# Sequence changes in a minibinder against a phage tail assembly chaperone

The surface that this binder covered on its target, a phage tail assembly chaperone, was mostly helical. It combined nonpolar side chains with polar and charged ones, and took in a few loop and strand residues.

Target sequence: MNLEQLKKKGGVVADALVAKKVEWKHVDETGKEVTDKFTVHVRRHAFGAMELMHAGGEAERFKNARYLSASIMLGTDGGEELPFEDAVNLDPDLGILLLKAVNEVNNPPAKKSPRPKRSGTSSSLTA

Starting 64-residue minibinder: MDPILREFMRAAARVRNRGLKFVARLIRQQIRLLLGRGTPEGRAEAEFYLDIFLDLARSPFLQN

In silico complex, binder last:
Amino acid sequence: MNLEQLKKKGGVVADALVAKKVEWKHVDETGKEVTDKFTVHVRRHAFGAMELMHAGGEAERFKNARYLSASIMLGTDGGEELPFEDAVNLDPDLGILLLKAVNEVNNPPAKKSPRPKRSGTSSSLTA
Amino acid sequence: MDPILREFMRAAARVRNRGLKFVARLIRQQIRLLLGRGTPEGRAEAEFYLDIFLDLARSPFLQN
């Protein structure tokens, strides 16, 4: 195994994004129930980035929003960053769905969950 | 107590990270609302949120 082989096998995390589909069920400003289906682009964090993220400790505020801002790219081809301030102000259910998407890229299970679940990332309509 | 909510509460009790405690509070609220509908669809959605939480609880970034 040499460096070229290691890179080709994905041992060094490239600056590539992983597309994740999100299904967000919510109520719009007119009171209408809507389902928005869209794609976000998730950064796969390298070893050093994960070490840096853990260095903040439990006293760091808005850890979830910082994680989302560091991990989520928007726009058709993932060219638009999610600013930290906007991540702080996300809809709570959307924030959970985005955390799921980021976690699926950055901490995929070694095996599928044994319990049945519906396909993709989605939310129920909130009451 | 519904088995879904019981499994959630057991997993949430082991959480020490403040960010993950916040997420647990939000997910608990969703699970309770969905189970409160008393429908198979609501139950399936509640299990979806339980699965989200279980996945998040094992994330290296979200651990202490």

Every structure and every effect on binding described here came from computation, and none was measured in an experiment. Each candidate added one binder mutation to the running best, initially the starting design, and was compared with it.

1. Glu45 to Asp, in helix 3, left predicted affinity about the same. The mutation kept the negative charge on a shorter side chain. Neither this candidate nor the starting design could be placed reliably on the target, so their contacts could not be compared.

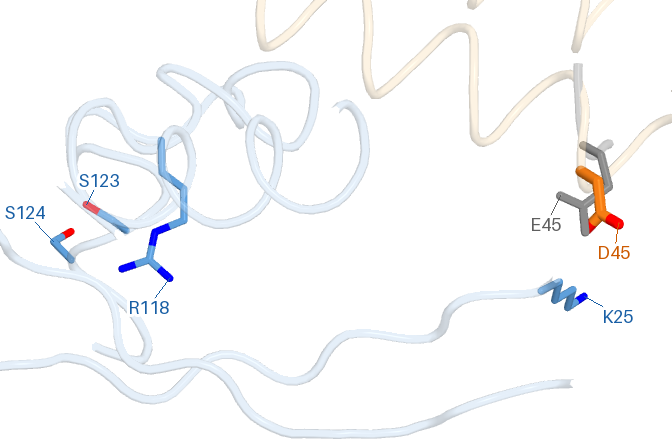
Binder Glu45 to Asp, with the old side chain in gray, the new one in orange, and target Lys25, Arg118, Ser123 and Ser124 in blue. In every panel, a dashed line is a polar contact in that particular model; the discussion ignores those that don't recur across predictions.

2. Arg58 to Gly, also in helix 3, ranked level with the running best. It removed a positive charge and made the backbone more flexible, but the binder's placement remained uncertain.

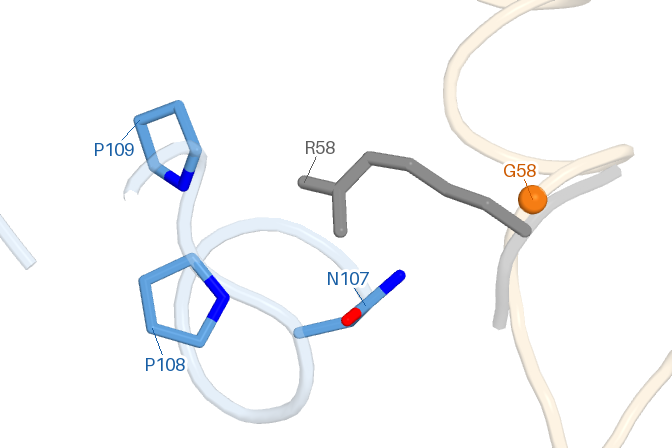
Arg58 to Gly, with target Asn107, Pro108 and Pro109.

3. Ser59 to Tyr, in the loop after helix 3, brought neither a predicted gain nor a loss. Exchanging a small polar side chain for a bulky aromatic one did not settle how the binder sat.

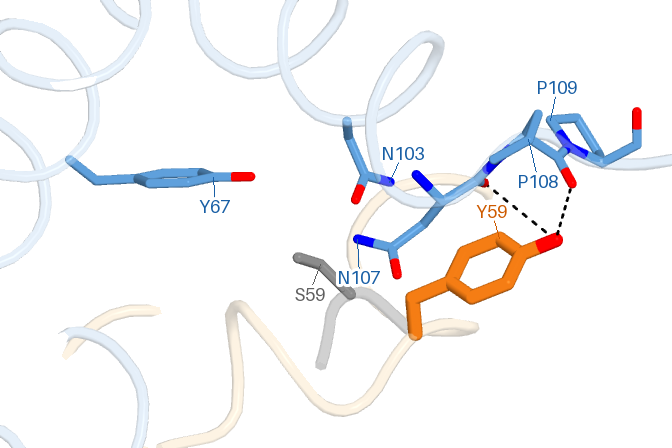
Ser59 to Tyr, with target Tyr67, Asn103 and Asn107.

4. Arg16 to Lys, in the loop between helices 1 and 2, made no real difference in silico. The positive charge was preserved, and there was still no dependable interface to inspect.

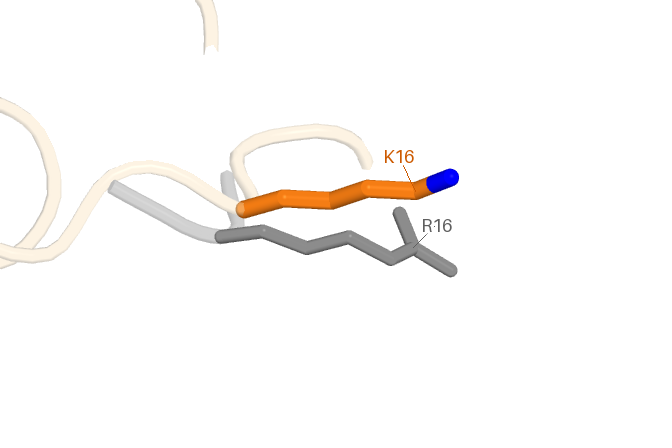
Arg16 to Lys, with no target residue near enough to draw.

5. Phe61 to Ser, in the C-terminal loop, gave a poorer predicted binder. Losing a large nonpolar ring may have mattered, although the modelled complexes were too uncertain to show how.

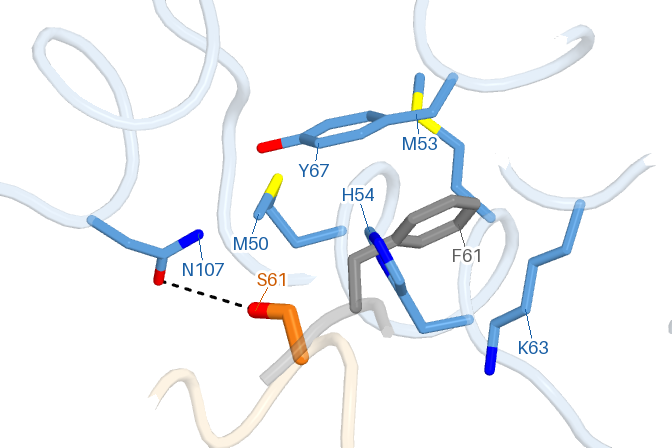
Phe61 to Ser, with target His54, Lys63, Tyr67 and Asn107.

6. With Glu47 to Asp, in helix 3, the ranking hardly moved. The acidic side chain became one carbon shorter, and the binding geometry stayed unresolved.

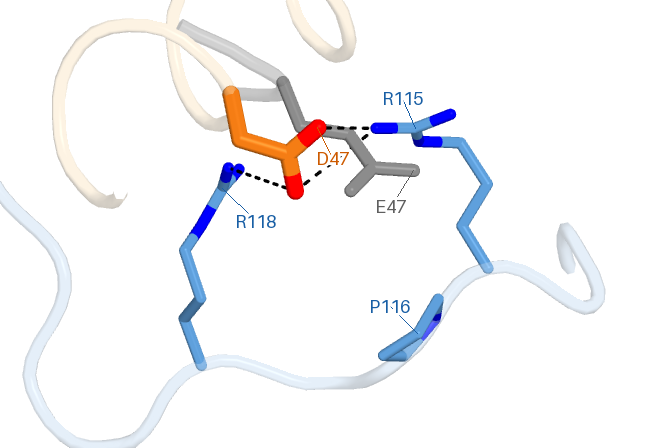
Glu47 to Asp, with target Arg115, Pro116 and Arg118.

7. Phe61 to Ala underperformed in silico. No trustworthy contacts were available, but losses with both a polar and a nonpolar small residue suggested that the ring's bulk was useful. The starting design remained the running best.

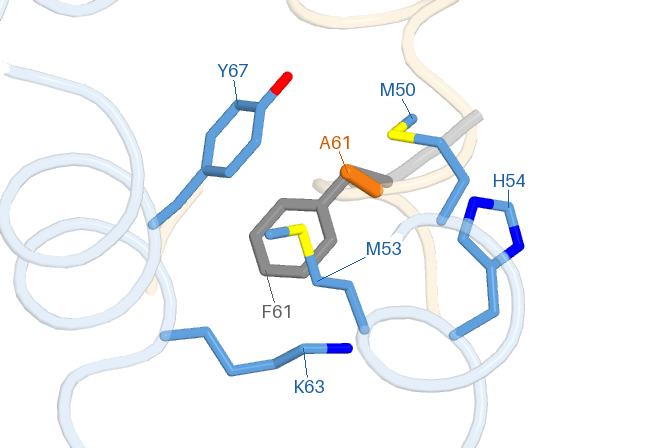
Phe61 to Ala, with target His54, Lys63 and Tyr67.

8. Leu34 to Tyr, in helix 2, produced a large predicted gain and was carried forward. The binder could now be placed with confidence, yet Tyr34 made no consistent contact with the target. Direct contacts therefore did not explain the gain; an effect on the binder's own fold was one possibility.

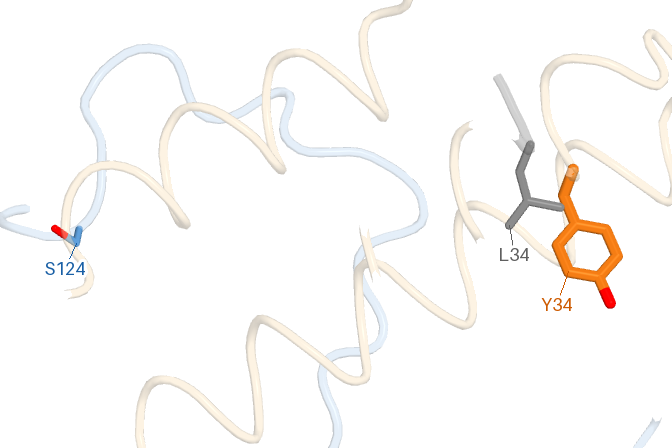
Leu34 to Tyr, with target Ser124.

9. Gly19 to Ala, in helix 2, ranked better and joined Tyr34 in the running best. Both glycine and alanine made a backbone hydrogen bond with target Asn64, while binder Phe61 gained a contact with target Lys63. Alanine favors helices more than glycine does, so it may have steadied an existing interaction.

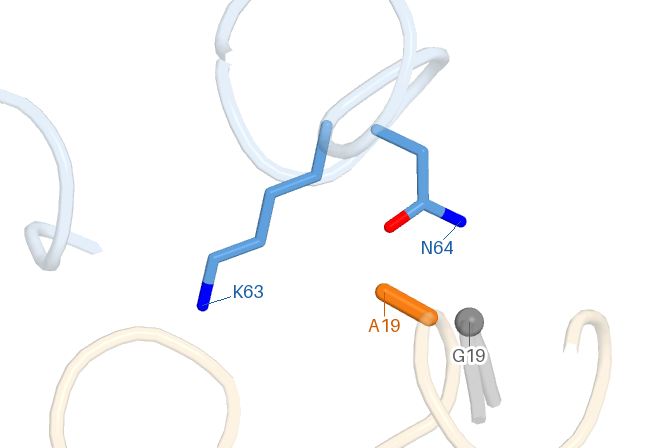
Gly19 to Ala, with target Lys63 and Asn64.

10. After Tyr49 to His, in helix 3, predicted affinity fell sharply. Tyrosine had hydrogen-bonded to target Asp93 and rested against both Asp93 and Ile96; with histidine, the binder no longer had a reliable placement. The smaller, more polar ring probably could not both reach the acid and cover its nonpolar neighbor.

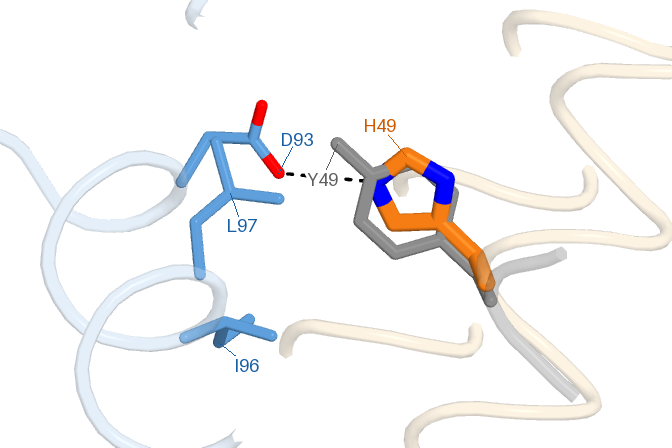
Tyr49 to His, with target Asp93, Ile96 and Leu97.

11. Asp55 to Thr, in helix 3, made a far poorer predicted binder. A backbone hydrogen bond with target Asn103 gave way to a glancing contact. New interactions with target Arg118, a salt bridge from binder Glu45 and packing by binder Phe48, did not compensate. Threonine branches close to the backbone and may have disturbed the local helix geometry.

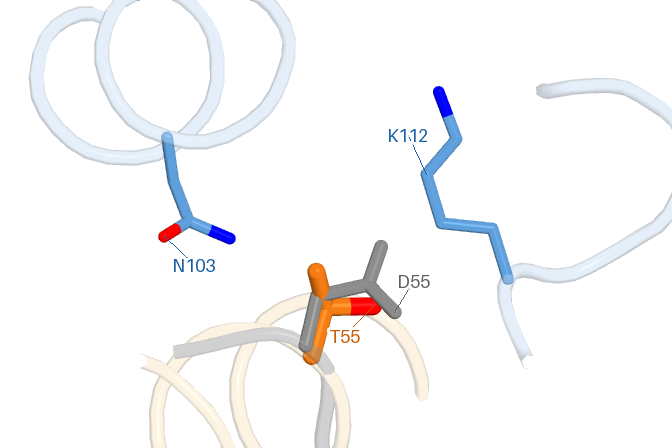
Asp55 to Thr, with target Asn103 and Lys112.

12. Leu56 to Ile, in helix 3, ranked worse. Leucine had lain against target Leu99 and Asn103, whereas isoleucine retained only Leu99. Since the two side chains match in size and are both nonpolar, the loss probably reflected shape.

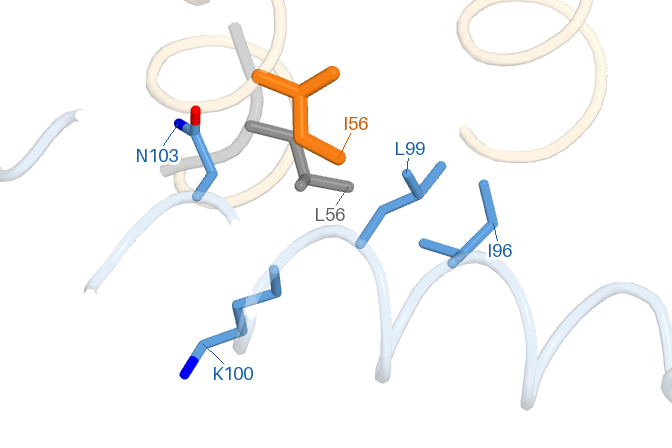
Leu56 to Ile, with target Ile96, Leu99, Lys100 and Asn103.

13. Pro60 to Asn, in the C-terminal loop, ranked about the same and was not kept. Proline had made a backbone hydrogen bond with target His54 and leaned on target Asn107; asparagine only grazed His54. The binder shifted, and its own Asn64 gained a backbone hydrogen bond with target Lys63, perhaps offsetting the lost contacts.

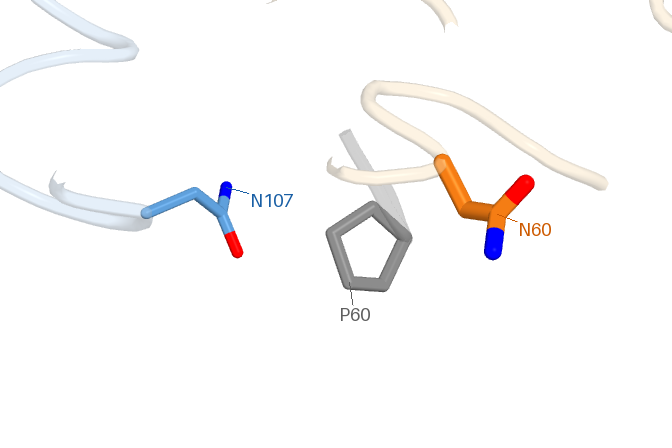
Pro60 to Asn, with target Asn107.

14. Leu62 to Tyr, in the same loop, outperformed the running best by a wide margin in silico and was retained. Leucine had scarcely reached target Asn64, but tyrosine hydrogen-bonded to it. Binder Val23 also gained packing with target Leu99, while binder Phe61 lost its contact with target His54. A longer side chain with a hydroxyl plausibly suited the target's amide and helped anchor the loop.

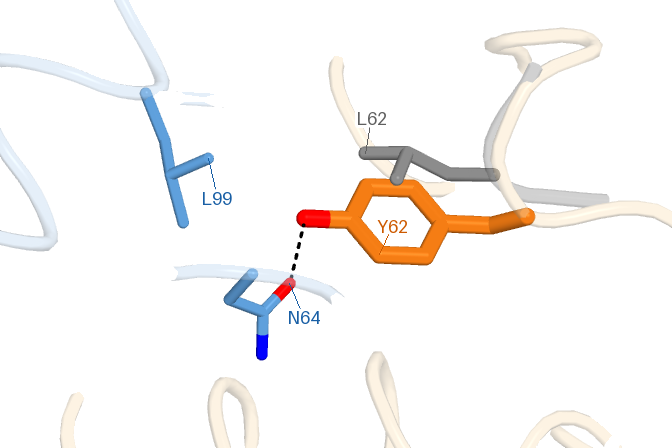
Leu62 to Tyr, with target Asn64 and Leu99.

15. Asp51 to Tyr, in helix 3, left predicted binding essentially unchanged. A salt bridge with target Arg115 was traded for packing against target Arg115 and Pro116. Either the packing compensated or the charge pair had contributed little, and the running best kept Asp51.

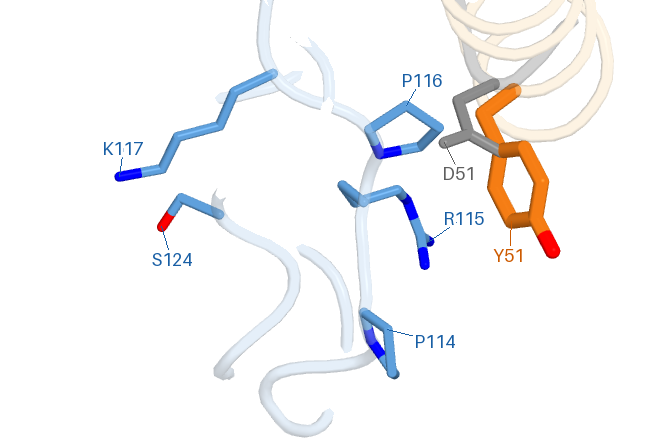
Asp51 to Tyr, with target Pro114, Arg115, Pro116 and Lys117.

16. Ser59 to His, in the C-terminal loop, brought a predicted loss. Serine's hydrogen bond with target Asn107 was replaced by one with target Tyr67 and by packing against Asn103 and Asn107. Meanwhile, binder Val23 lost contact with target Leu99. The ring may have altered how the binder sat, though bulky tyrosine had been neutral here in the starting design, which had no settled interface to disturb.

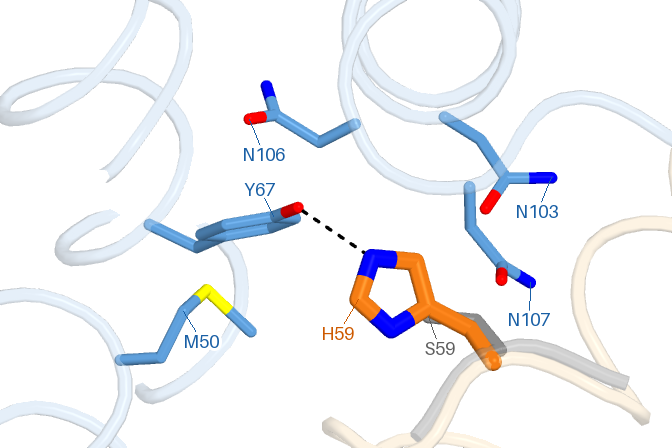
Ser59 to His, with target Tyr67, Asn103 and Asn107.

17. With Asp51 to Gly, predicted affinity held about steady, and the running best stood. Glycine gave up the salt bridge and only brushed target Arg115. Together with the tyrosine candidate at this position, this suggested that the charge pair was dispensable.

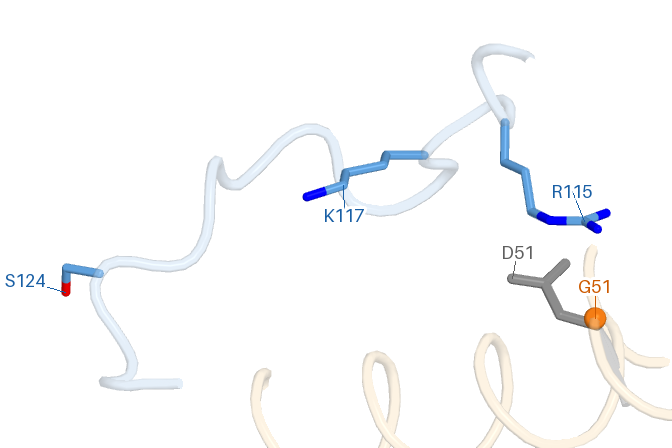
Asp51 to Gly, with target Arg115, Lys117 and Ser124.

18. Phe48 to Glu, in helix 3, ranked on a par with the running best and was not adopted. The ring had contacted target Leu97, Lys100 and Arg118; glutamate instead formed a salt bridge with Lys100. Binder Gln30 gained packing with target Asp93, and binder Ile52 lost it with target Ile96. Lysine offers both a nonpolar stem and a charged tip, which may explain why either partner was tolerated.

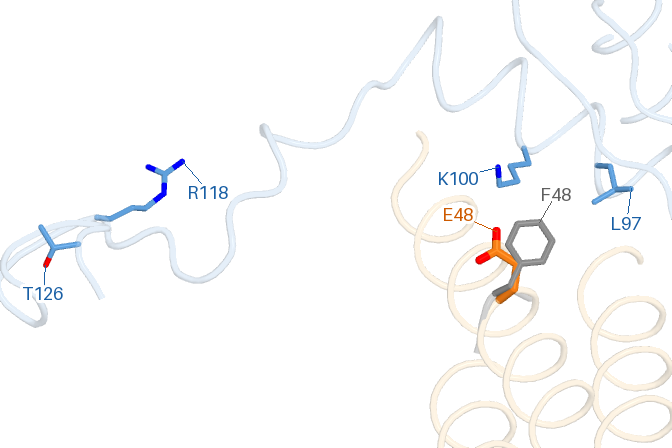
Phe48 to Glu, with target Leu97, Lys100 and Arg118.

The best design overall was candidate 14, which combined Leu34 to Tyr, Gly19 to Ala and Leu62 to Tyr. It was a far better predicted binder than the starting design and had a confidently modelled interface.

Final sequence: MDPILREFMRAAARVRNRALKFVARLIRQQIRLYLGRGTPEGRAEAEFYLDIFLDLARSPFYQN

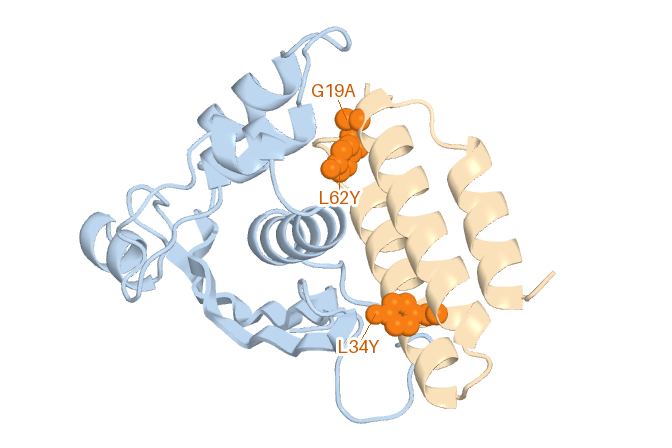
The final complex, with the target in pale blue, the binder in pale orange, and side chains that differ from the start as orange spheres.

Against this target, the predictions favored nonpolar packing bordered by hydrogen bonds. Binder Tyr49 paired a hydrogen bond to target Asp93 with an aromatic ring against Ile96, while leucine at binder position 56 and aspartate at 55 maintained contact with target Asn103. Binder Val23, Leu26, Ile27 and Ile52 completed the cover over target Ile96 and Leu99, although none was varied. In the binder's C-terminal loop, the predictions favored small, polar Ser59, aromatic Phe61, and a Tyr62 able to reach target Asn64. In helix 2 they preferred Ala19 and Tyr34, possibly for structural support.

The changes to avoid in the binder were histidine at 49 or 59, the beta-branched threonine at 55 or isoleucine at 56, and small residues at 61. Positions 48, 51 and 60 tolerated the replacements tried, and neither adding a salt bridge at 48 nor removing one at 51 appreciably changed predicted affinity.